Client: The target is a type II toxin-antitoxin system RelE/ParE family toxin from Flavobacteriaceae.

Target sequence: MVKLQVVWSDNSLFQLKDSLEYLKEKSPKSAFKVKSALLKTAKDLSKNSETYAFDRFRKDNDGSFRSFEKYSFRVTYQIKDMQVLILRVRHTSREPLED

Starting antibody Fv: VH: EVQLLESGGGLVQPGGSLRLSCAASGFTFSDGYMMWVRQAPGKGLEWVSGIANPVDNPVYADSVKGRFTISRDNSKNTLYLQMNSLRAEDTAVYYCAYMRLSFRYPSGLDIWGQGTMVTVSS VL: DIQMTQSPSTLSASVGDRVTITCRASQSVSIFLAWYQQKPGKAPKLLIYKASNLQSGVPSRFSGSGSGTEFTLTISSLQPDDFATYYCQQGYSLYTFGQGTKVEIK

In silico complex, binder last:
Amino acid sequence: MVKLQVVWSDNSLFQLKDSLEYLKEKSPKSAFKVKSALLKTAKDLSKNSETYAFDRFRKDNDGSFRSFEKYSFRVTYQIKDMQVLILRVRHTSREPLED
Amino acid sequence: EVQLLESGGGLVQPGGSLRLSCAASGFTFSDGYMMWVRQAPGKGLEWVSGIANPVDNPVYADSVKGRFTISRDNSKNTLYLQMNSLRAEDTAVYYCAYMRLSFRYPSGLDIWGQGTMVTVSS
Amino acid sequence: DIQMTQSPSTLSASVGDRVTITCRASQSVSIFLAWYQQKPGKAPKLLIYKASNLQSGVPSRFSGSGSGTEFTLTISSLQPDDFATYYCQQGYSLYTFGQGTKVEIK
């Protein structure tokens, strides 16, 4: 019943746009497929935010920082204040990052 | 050259509805994050709602959630705000604003319209 | 929501004065903070983005600093064109503006 609001931070919106533009240059068909999967998975976090593993690349993780991976892109988010905050979108070949 | 133009404001009674439009020209609308920001007479700025391509996931301030619906039509380069169940405290100038989503541009609302006035009064 | 509190609410100053406006966030917003200038009857204008980056076309007398919960906008030598209201805005989680700081002629 409780549905959390999914919010994209400015940083994550920037990274998503950049990642999709990069992929579109290599394969427009793959870019569409990846976009659809990332957006659907992120949207579903409104109801299943605790489905995915803790983000082990985040030090000081109290269990609220989690990530999912689709098509070699990892999306990192935080569950806080009745919302899911999308923090980062990165290609897995460019990990780890510290924030 | 680069322009946002709001329309659809006016006088409406409490409980009524209005639909605001914001037409963009001179830039690629689908590349960024579109927002509605309002300002009650003599008061400060208040963020109302936003929607970004590619995420197409509308978000709302608590004060309007459930009453307002943001949408956009990228083929028409137009942003909309459907406002239902209007209250006196919704009286404000409503601005359309835009943030480009690219490392080549500032990460802030750098394009604004002139605003459209919404008055909710008996 | 993340609350943004500006101080002072109103500031009287003379041309040539150094002006400092503070913005405090109720929780960390990292560097995702912007500053805007608004003149009566006009839409806001972006001055500073990501806490300290000067927007194109904004005079170099404007500067921003800070991270986390405390941010500062500074005008090194106030000019007649700078009498306006200034707002901070966070973009870390949703968007919230400070209540504004009106800079008036003394």

Consultant: All structures and shifts in binding here come from computation, not experiment.

Client: Numbering each chain sequentially, what does VL S30E do? S30, in CDR-L1, has no steady target contact.

Consultant: Predicted affinity increases, and this variant becomes the template. E30 makes no steady contact either, and VH F103 loses its packing on target F14, so the contacts don't explain the gain.

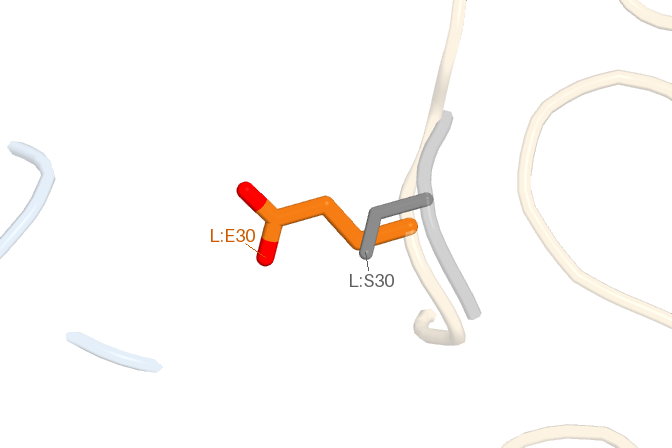
VL S30E, with no target residue near enough to draw; close-ups show old side chains in gray, new ones in orange and target residues in blue. Here and below, any dashes link polar atoms that lie close in one sampled model; the text counts only contacts that most of the models share.

Client: What about VH M99R? That CDR-H3 methionine rests against target D10.

Consultant: Predicted binding is essentially unchanged, so M99 stays. R99 forms a salt bridge with D10 and VH F103 regains target F14, but VH L101 loses a backbone hydrogen bond to target K17. The gains and losses may cancel.

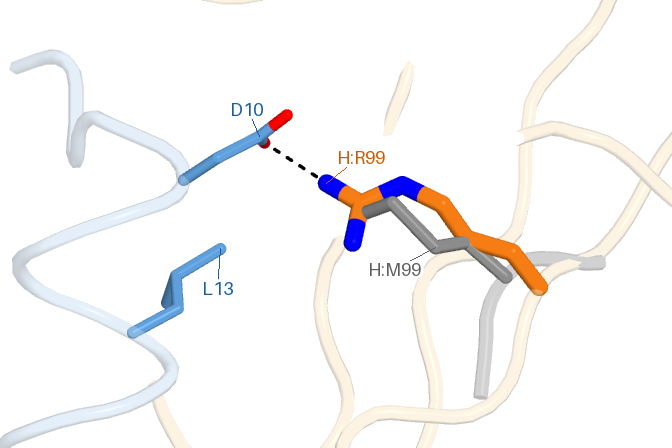
VH M99R with target D10 and L13.

Client: Next come VH V59Y, VH L101K and VL Y95L together. V59 in CDR-H2 touches target Q5. L101 in CDR-H3 lies against target L13 and F14, besides bonding to K17. Y95 in CDR-L3 packs against target D10 and hydrogen-bonds to it.

Consultant: The modelled interface deteriorates sharply, and the template stands. No reliable pose emerges. Leucine cannot supply the tyrosine's hydrogen bond, and lysine brings charge to a hydrophobic patch, but no single change can be blamed.

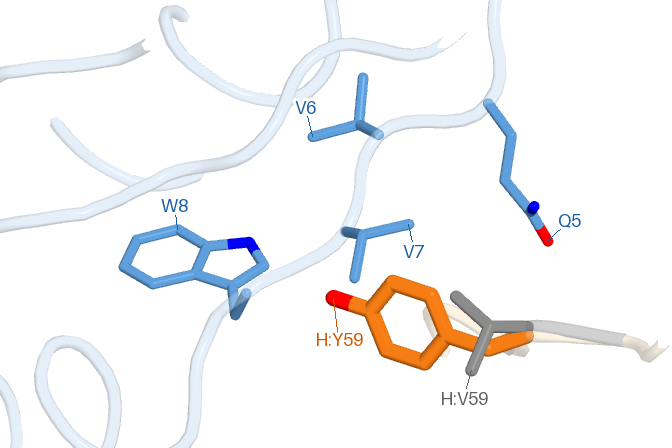
VH V59Y laid onto the earlier design's pose, with target Q5, V6, V7 and W8.

Client: And VH P106L, where the CDR-H3 proline touches target F14?

Consultant: It is predicted to be harmless, with no gain to keep. Leucine holds F14 and also reaches target D10, while VH V59 picks up target V7. Extra nonpolar contact here seems to add little.

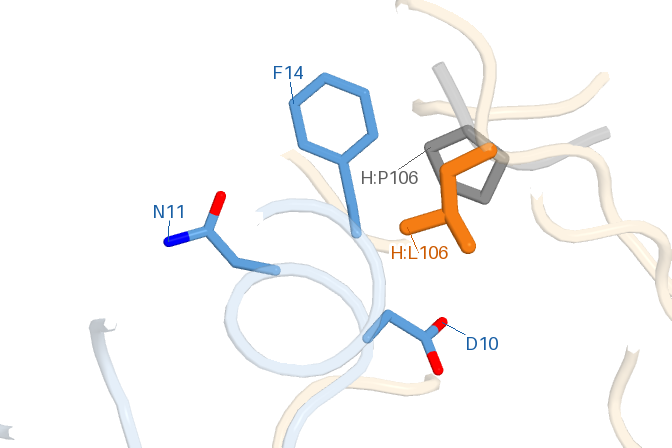
VH P106L with target D10, N11 and F14.

Client: Suppose VH L101V shortens the side chain on target L13 and F14?

Consultant: That scores below the template and is dropped. Valine still touches both, but the backbone bond to target K17 goes, even as VH D31 gains a salt bridge to that lysine. Branching next to the backbone may suit this loop less well than leucine's shape does.

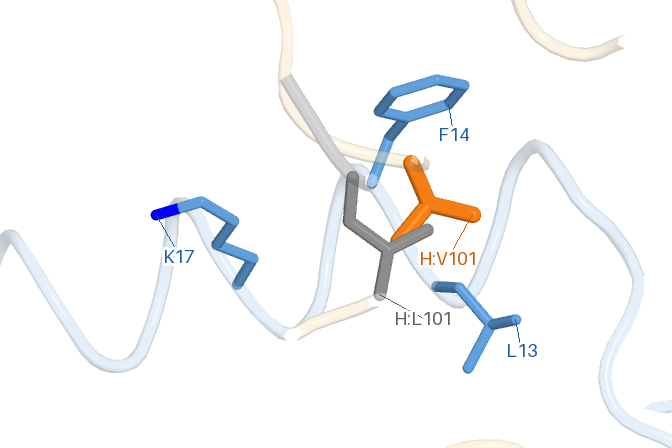
VH L101V with target L13, F14 and K17.

Client: VH N57, in CDR-H2, hydrogen-bonds to the backbone of target V6. How does N57W fare?

Consultant: Predicted binding stays about level, and N57 remains. Tryptophan gives up the bond and spreads over target V6, W8, A42 and K43. Broad packing apparently makes up for the lost polar contact.

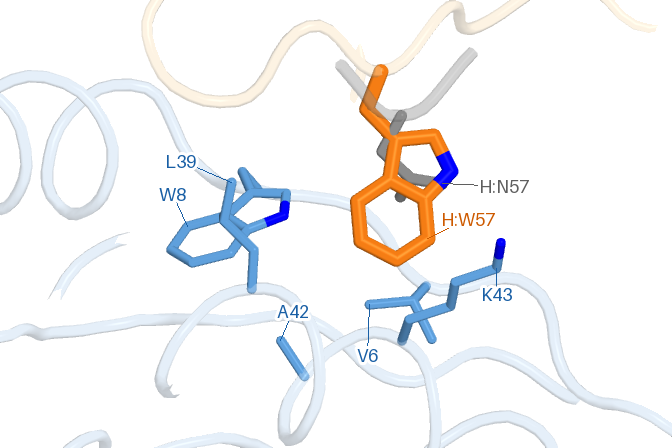
VH N57W with target V6, W8, L39, A42 and K43.

Client: Now take VH N57D, L101I and P106V, at the positions meeting target V6, the L13 patch and F14, respectively.

Consultant: Predicted affinity decreases, so none is kept. D57 loses the V6 bond and only grazes target K43. I101 touches L13 and K17 but loses F14 and the backbone bond, and V106 has no steady partner. VH A52 and V55 also slip off target L13 and L39, respectively. The loosening is widespread and probably has several causes.

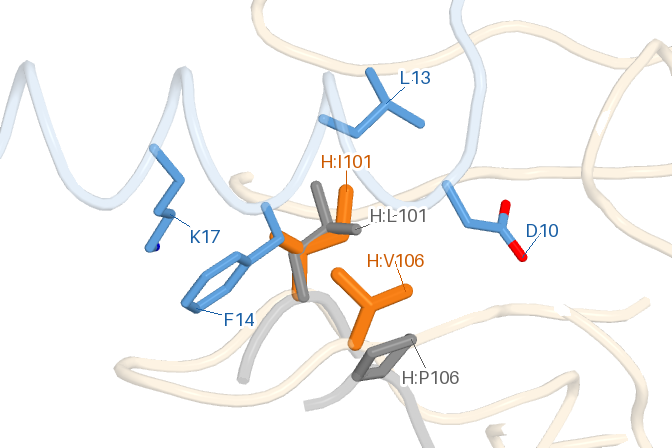
VH L101I and P106V with target D10, L13, F14 and K17.

Client: What of VH Y33R, VH L101T and VL Y92W? Y33 in CDR-H1 shares target L13 with L101, while Y92 in CDR-L3 lies on target L85 and L87.

Consultant: The combination is predicted to be very harmful and is discarded. It yields no trustworthy pose. Both VH changes make the surroundings of L13 more polar, and the VL change adds bulk against the target's strands; this variant cannot separate those effects.

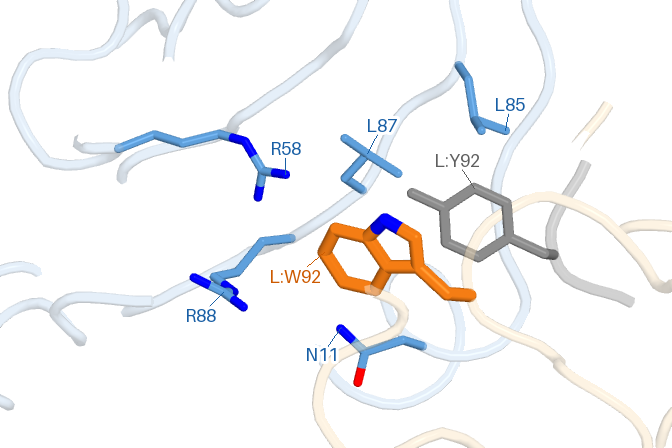
VL Y92W with target N11, R58, L85, L87 and R88.

Client: Consider VH L101G, VH F103V and VL L94V. L101 covers target L13 and F14, F103 in CDR-H3 just brushes target D18, and L94 in CDR-L3 contacts target V7.

Consultant: This variant scores far below the template, which stays. The complex cannot be placed with confidence. Every change shrinks a hydrophobic side chain, and glycine also makes the loop more flexible, so both packing and loop shape may suffer.

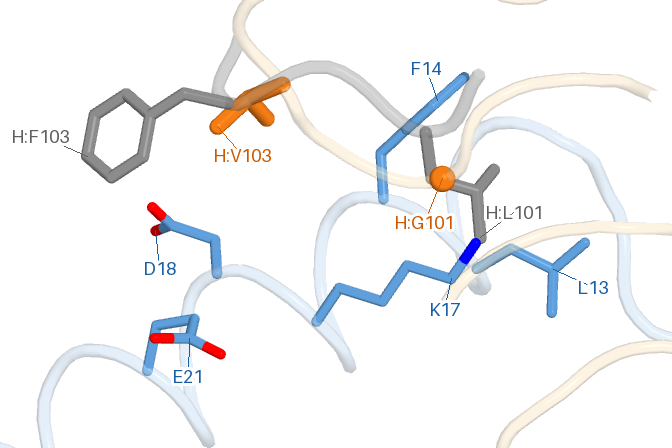
VH L101G and F103V with target L13, F14, K17, D18 and E21.

Client: What does VL Y92W do alone, replacing the tyrosine on target L85 and L87?

Consultant: Predicted binding is greatly reduced, and Y92 stays. Again there is no dependable pose, so this change could by itself account for the collapse of the earlier variant containing it. The larger ring system probably doesn't fit here.

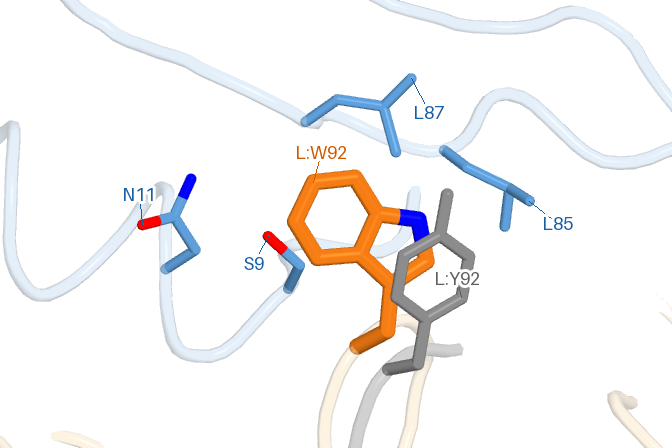
VL Y92W with target S9, N11, L85 and L87.

Client: How about VH D31Y, VH L101I and VL F32D? D31 in CDR-H1 touches target K17 but sits near the like charge of target E21. L101 meets L13, F14 and K17, and F32 in CDR-L1 rests on target N11.

Consultant: The modelled interface deteriorates, and the set is left behind. Y31 keeps K17 without the charge conflict, and I101 keeps L13 and F14 but not the backbone bond. D32 loses N11, and VL G91 loses its backbone-to-backbone hydrogen bond with target D10. Those losses plausibly outweigh any electrostatic relief.

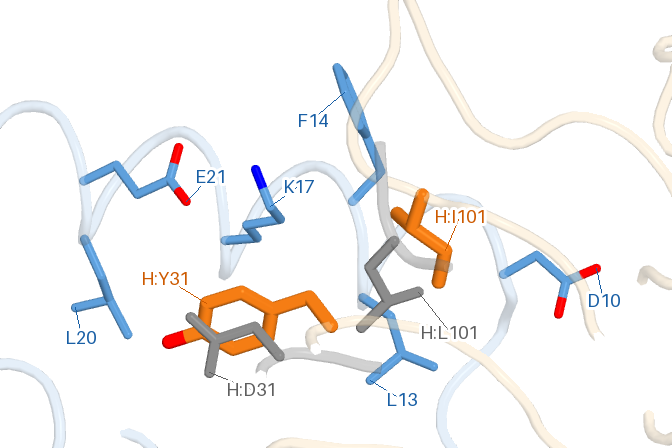
VH L101I and D31Y with target D10, L13, F14, K17, L20 and E21.

Client: And VL Y92L, putting an aliphatic side chain in place of the ring on target L85 and L87?

Consultant: It is predicted to be harmful, so tyrosine is retained. Leucine reaches L85 but misses L87, and packing gained by VH V59 and F103 doesn't compensate. Taken with the tryptophan result, this suggests tyrosine is about the size and shape needed to span both leucines.

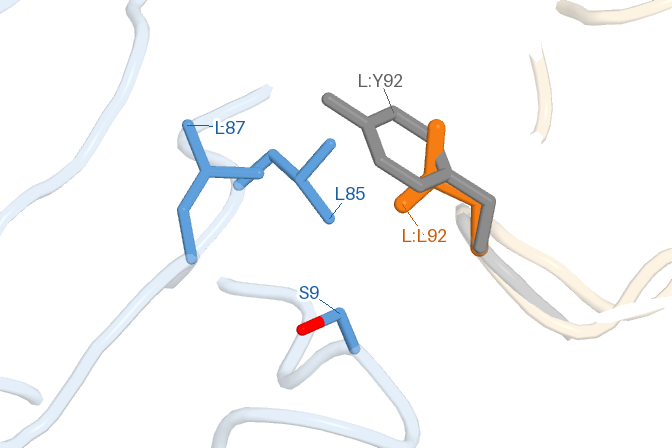
VL Y92L with target S9, L85 and L87.

Client: VL Y95 packs against and hydrogen-bonds to target D10. What happens with Y95H?

Consultant: Predicted binding is improved, and H95 joins E30 in the template. Histidine keeps both interactions, while VH K65 gains a hydrogen bond to target Q5 and VH M99 reaches target F14. The smaller polar ring may let the Fv settle more comfortably while still satisfying the aspartate.

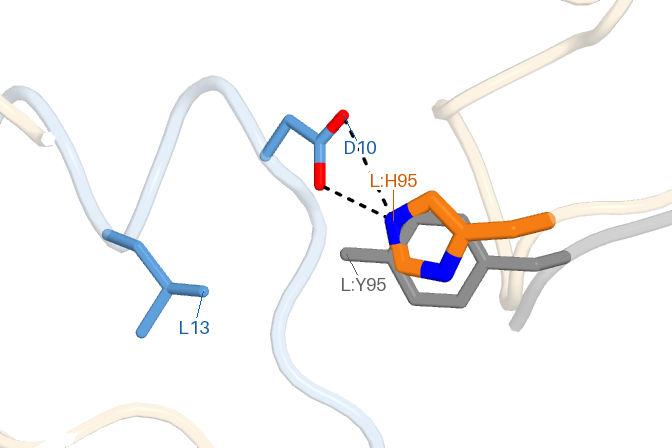
VL Y95H with target D10 and L13.

Client: What about VH S107G, whose CDR-H3 serine now touches target F14?

Consultant: The change is predicted to be harmless but no better, so S107 remains. Glycine only skims target D10 and F14, suggesting that the serine side chain contributes little.

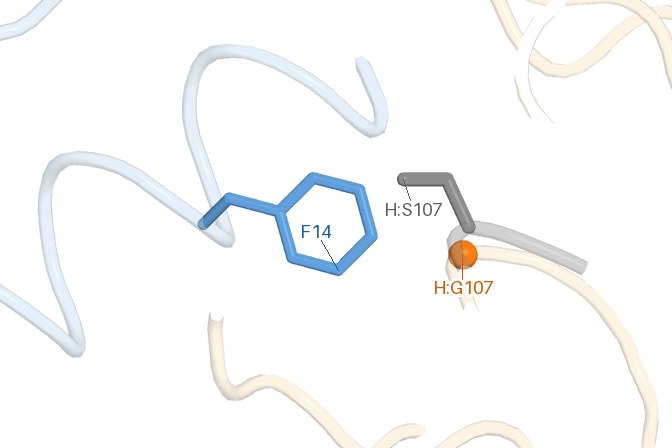
VH S107G with target F14.

Client: Then there is VH V55Y with VH S107E and VL H95Y. V55 in CDR-H2 sits on target W8 and L13, S107 on F14, and H95 bonds to D10.

Consultant: Predicted affinity decreases steeply, and the template holds. Y55 extends to target L16 and L39, while E107 and Y95 keep their predecessors' contacts. However, VH N57 loses its bond to target V6, and VH D31 and L101 lose their packing and backbone bond, respectively, at K17. The bulky tyrosine may push VH away, though the variant also adds an acid near an acidic surface and undoes the histidine gain.

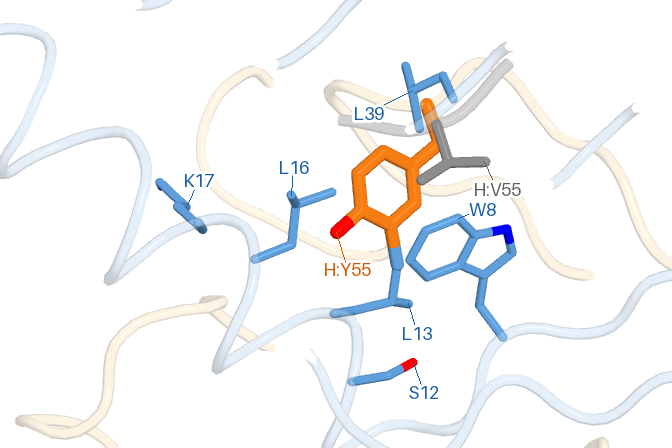
VH V55Y with target W8, S12, L13, L16, K17 and L39.

Client: What follows from VH P54I, VH P106R and VL H95K? P54 in CDR-H2 is only just in reach of target L16, K35 and L39. P106 now brushes F14, and H95 bonds to D10.

Consultant: The modelled interface improves, and all three enter the template. I54 packs against target L16 and K17. R106 lies on F14 and forms a salt bridge with target D18, while K95 forms one with D10. VH V59 and Y60 engage the target strand around Q5, although the hydrogen bonds from VH K65 to Q5 and VL S93 to target Q83 disappear. Fuller packing and complementary charge are likely reasons, but the credit cannot be divided.

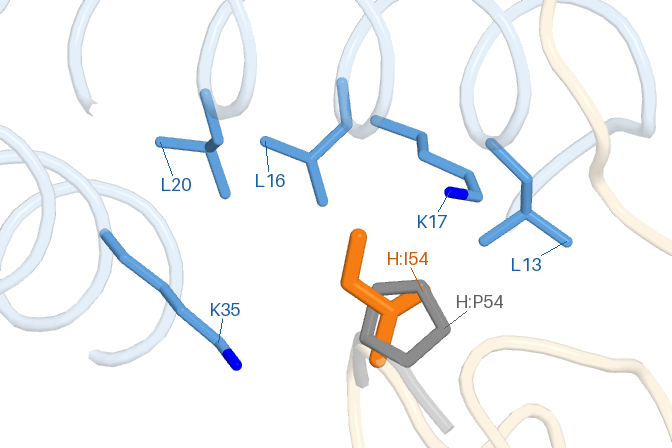
VH P54I with target L13, L16, K17, L20 and K35.

Client: And VH V55L, with the valine now touching target W8, L13 and L39?

Consultant: Predicted binding is practically unchanged, so V55 stays. Leucine meets the same residues, while VH F103 loses contact with target D18. This hydrophobic patch seems to accept either aliphatic side chain.

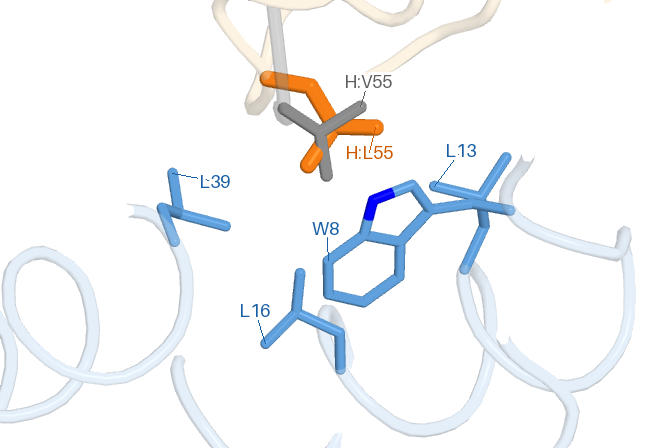
VH V55L with target W8, L13, L16 and L39.

Client: Which design comes out best overall?

Consultant: The one carrying VH P54I and P106R with VL S30E and Y95K. It scores far above the starting design, and its predicted interface is confident.

Final sequence: VH: EVQLLESGGGLVQPGGSLRLSCAASGFTFSDGYMMWVRQAPGKGLEWVSGIANIVDNPVYADSVKGRFTISRDNSKNTLYLQMNSLRAEDTAVYYCAYMRLSFRYRSGLDIWGQGTMVTVSS VL: DIQMTQSPSTLSASVGDRVTITCRASQSVEIFLAWYQQKPGKAPKLLIYKASNLQSGVPSRFSGSGSGTEFTLTISSLQPDDFATYYCQQGYSLKTFGQGTKVEIK

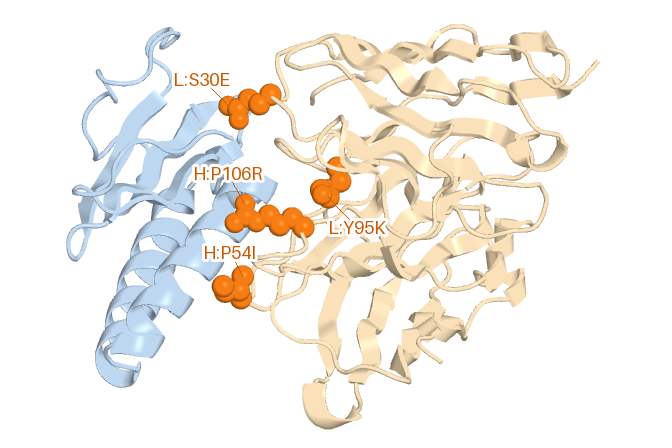
The whole final complex, with the target pale blue, the binder pale orange and side chains that differ from the start as orange spheres.

Client: So what does this target want from a binder?

Consultant: The predictions favor hydrophobic cover for the helix bearing target L13, F14 and L16, supplied by VH Y33, A52, I54, V55 and L101. Leucine is preferred at VH 101: every variant replacing it scores lower, though only valine is tested alone. Valine or leucine suits VH 55.

The target's acids appear to want hydrogen-bond donors or positive charges. Histidine or lysine at VL 95 serves D10, alongside the VL G91 backbone, and arginine at VH 106 serves D18, although the lysine and arginine are judged only as part of a group. A salt bridge is no guarantee, as VH M99R shows.

On the target's strands, the predictions favor tyrosine at VL 92 across L85 and L87, with VH V59 and VL L94 covering V7. VH 57 can either bond to the backbone or pack broadly. Glutamate is favored at VL 30, for reasons the contacts leave open.

Avoid tryptophan or leucine at VL 92 and valine at VH 101. On weaker evidence from combined changes, also avoid tyrosine at VH 55, charge against target L13, and anything that strips target D10 of its polar partners.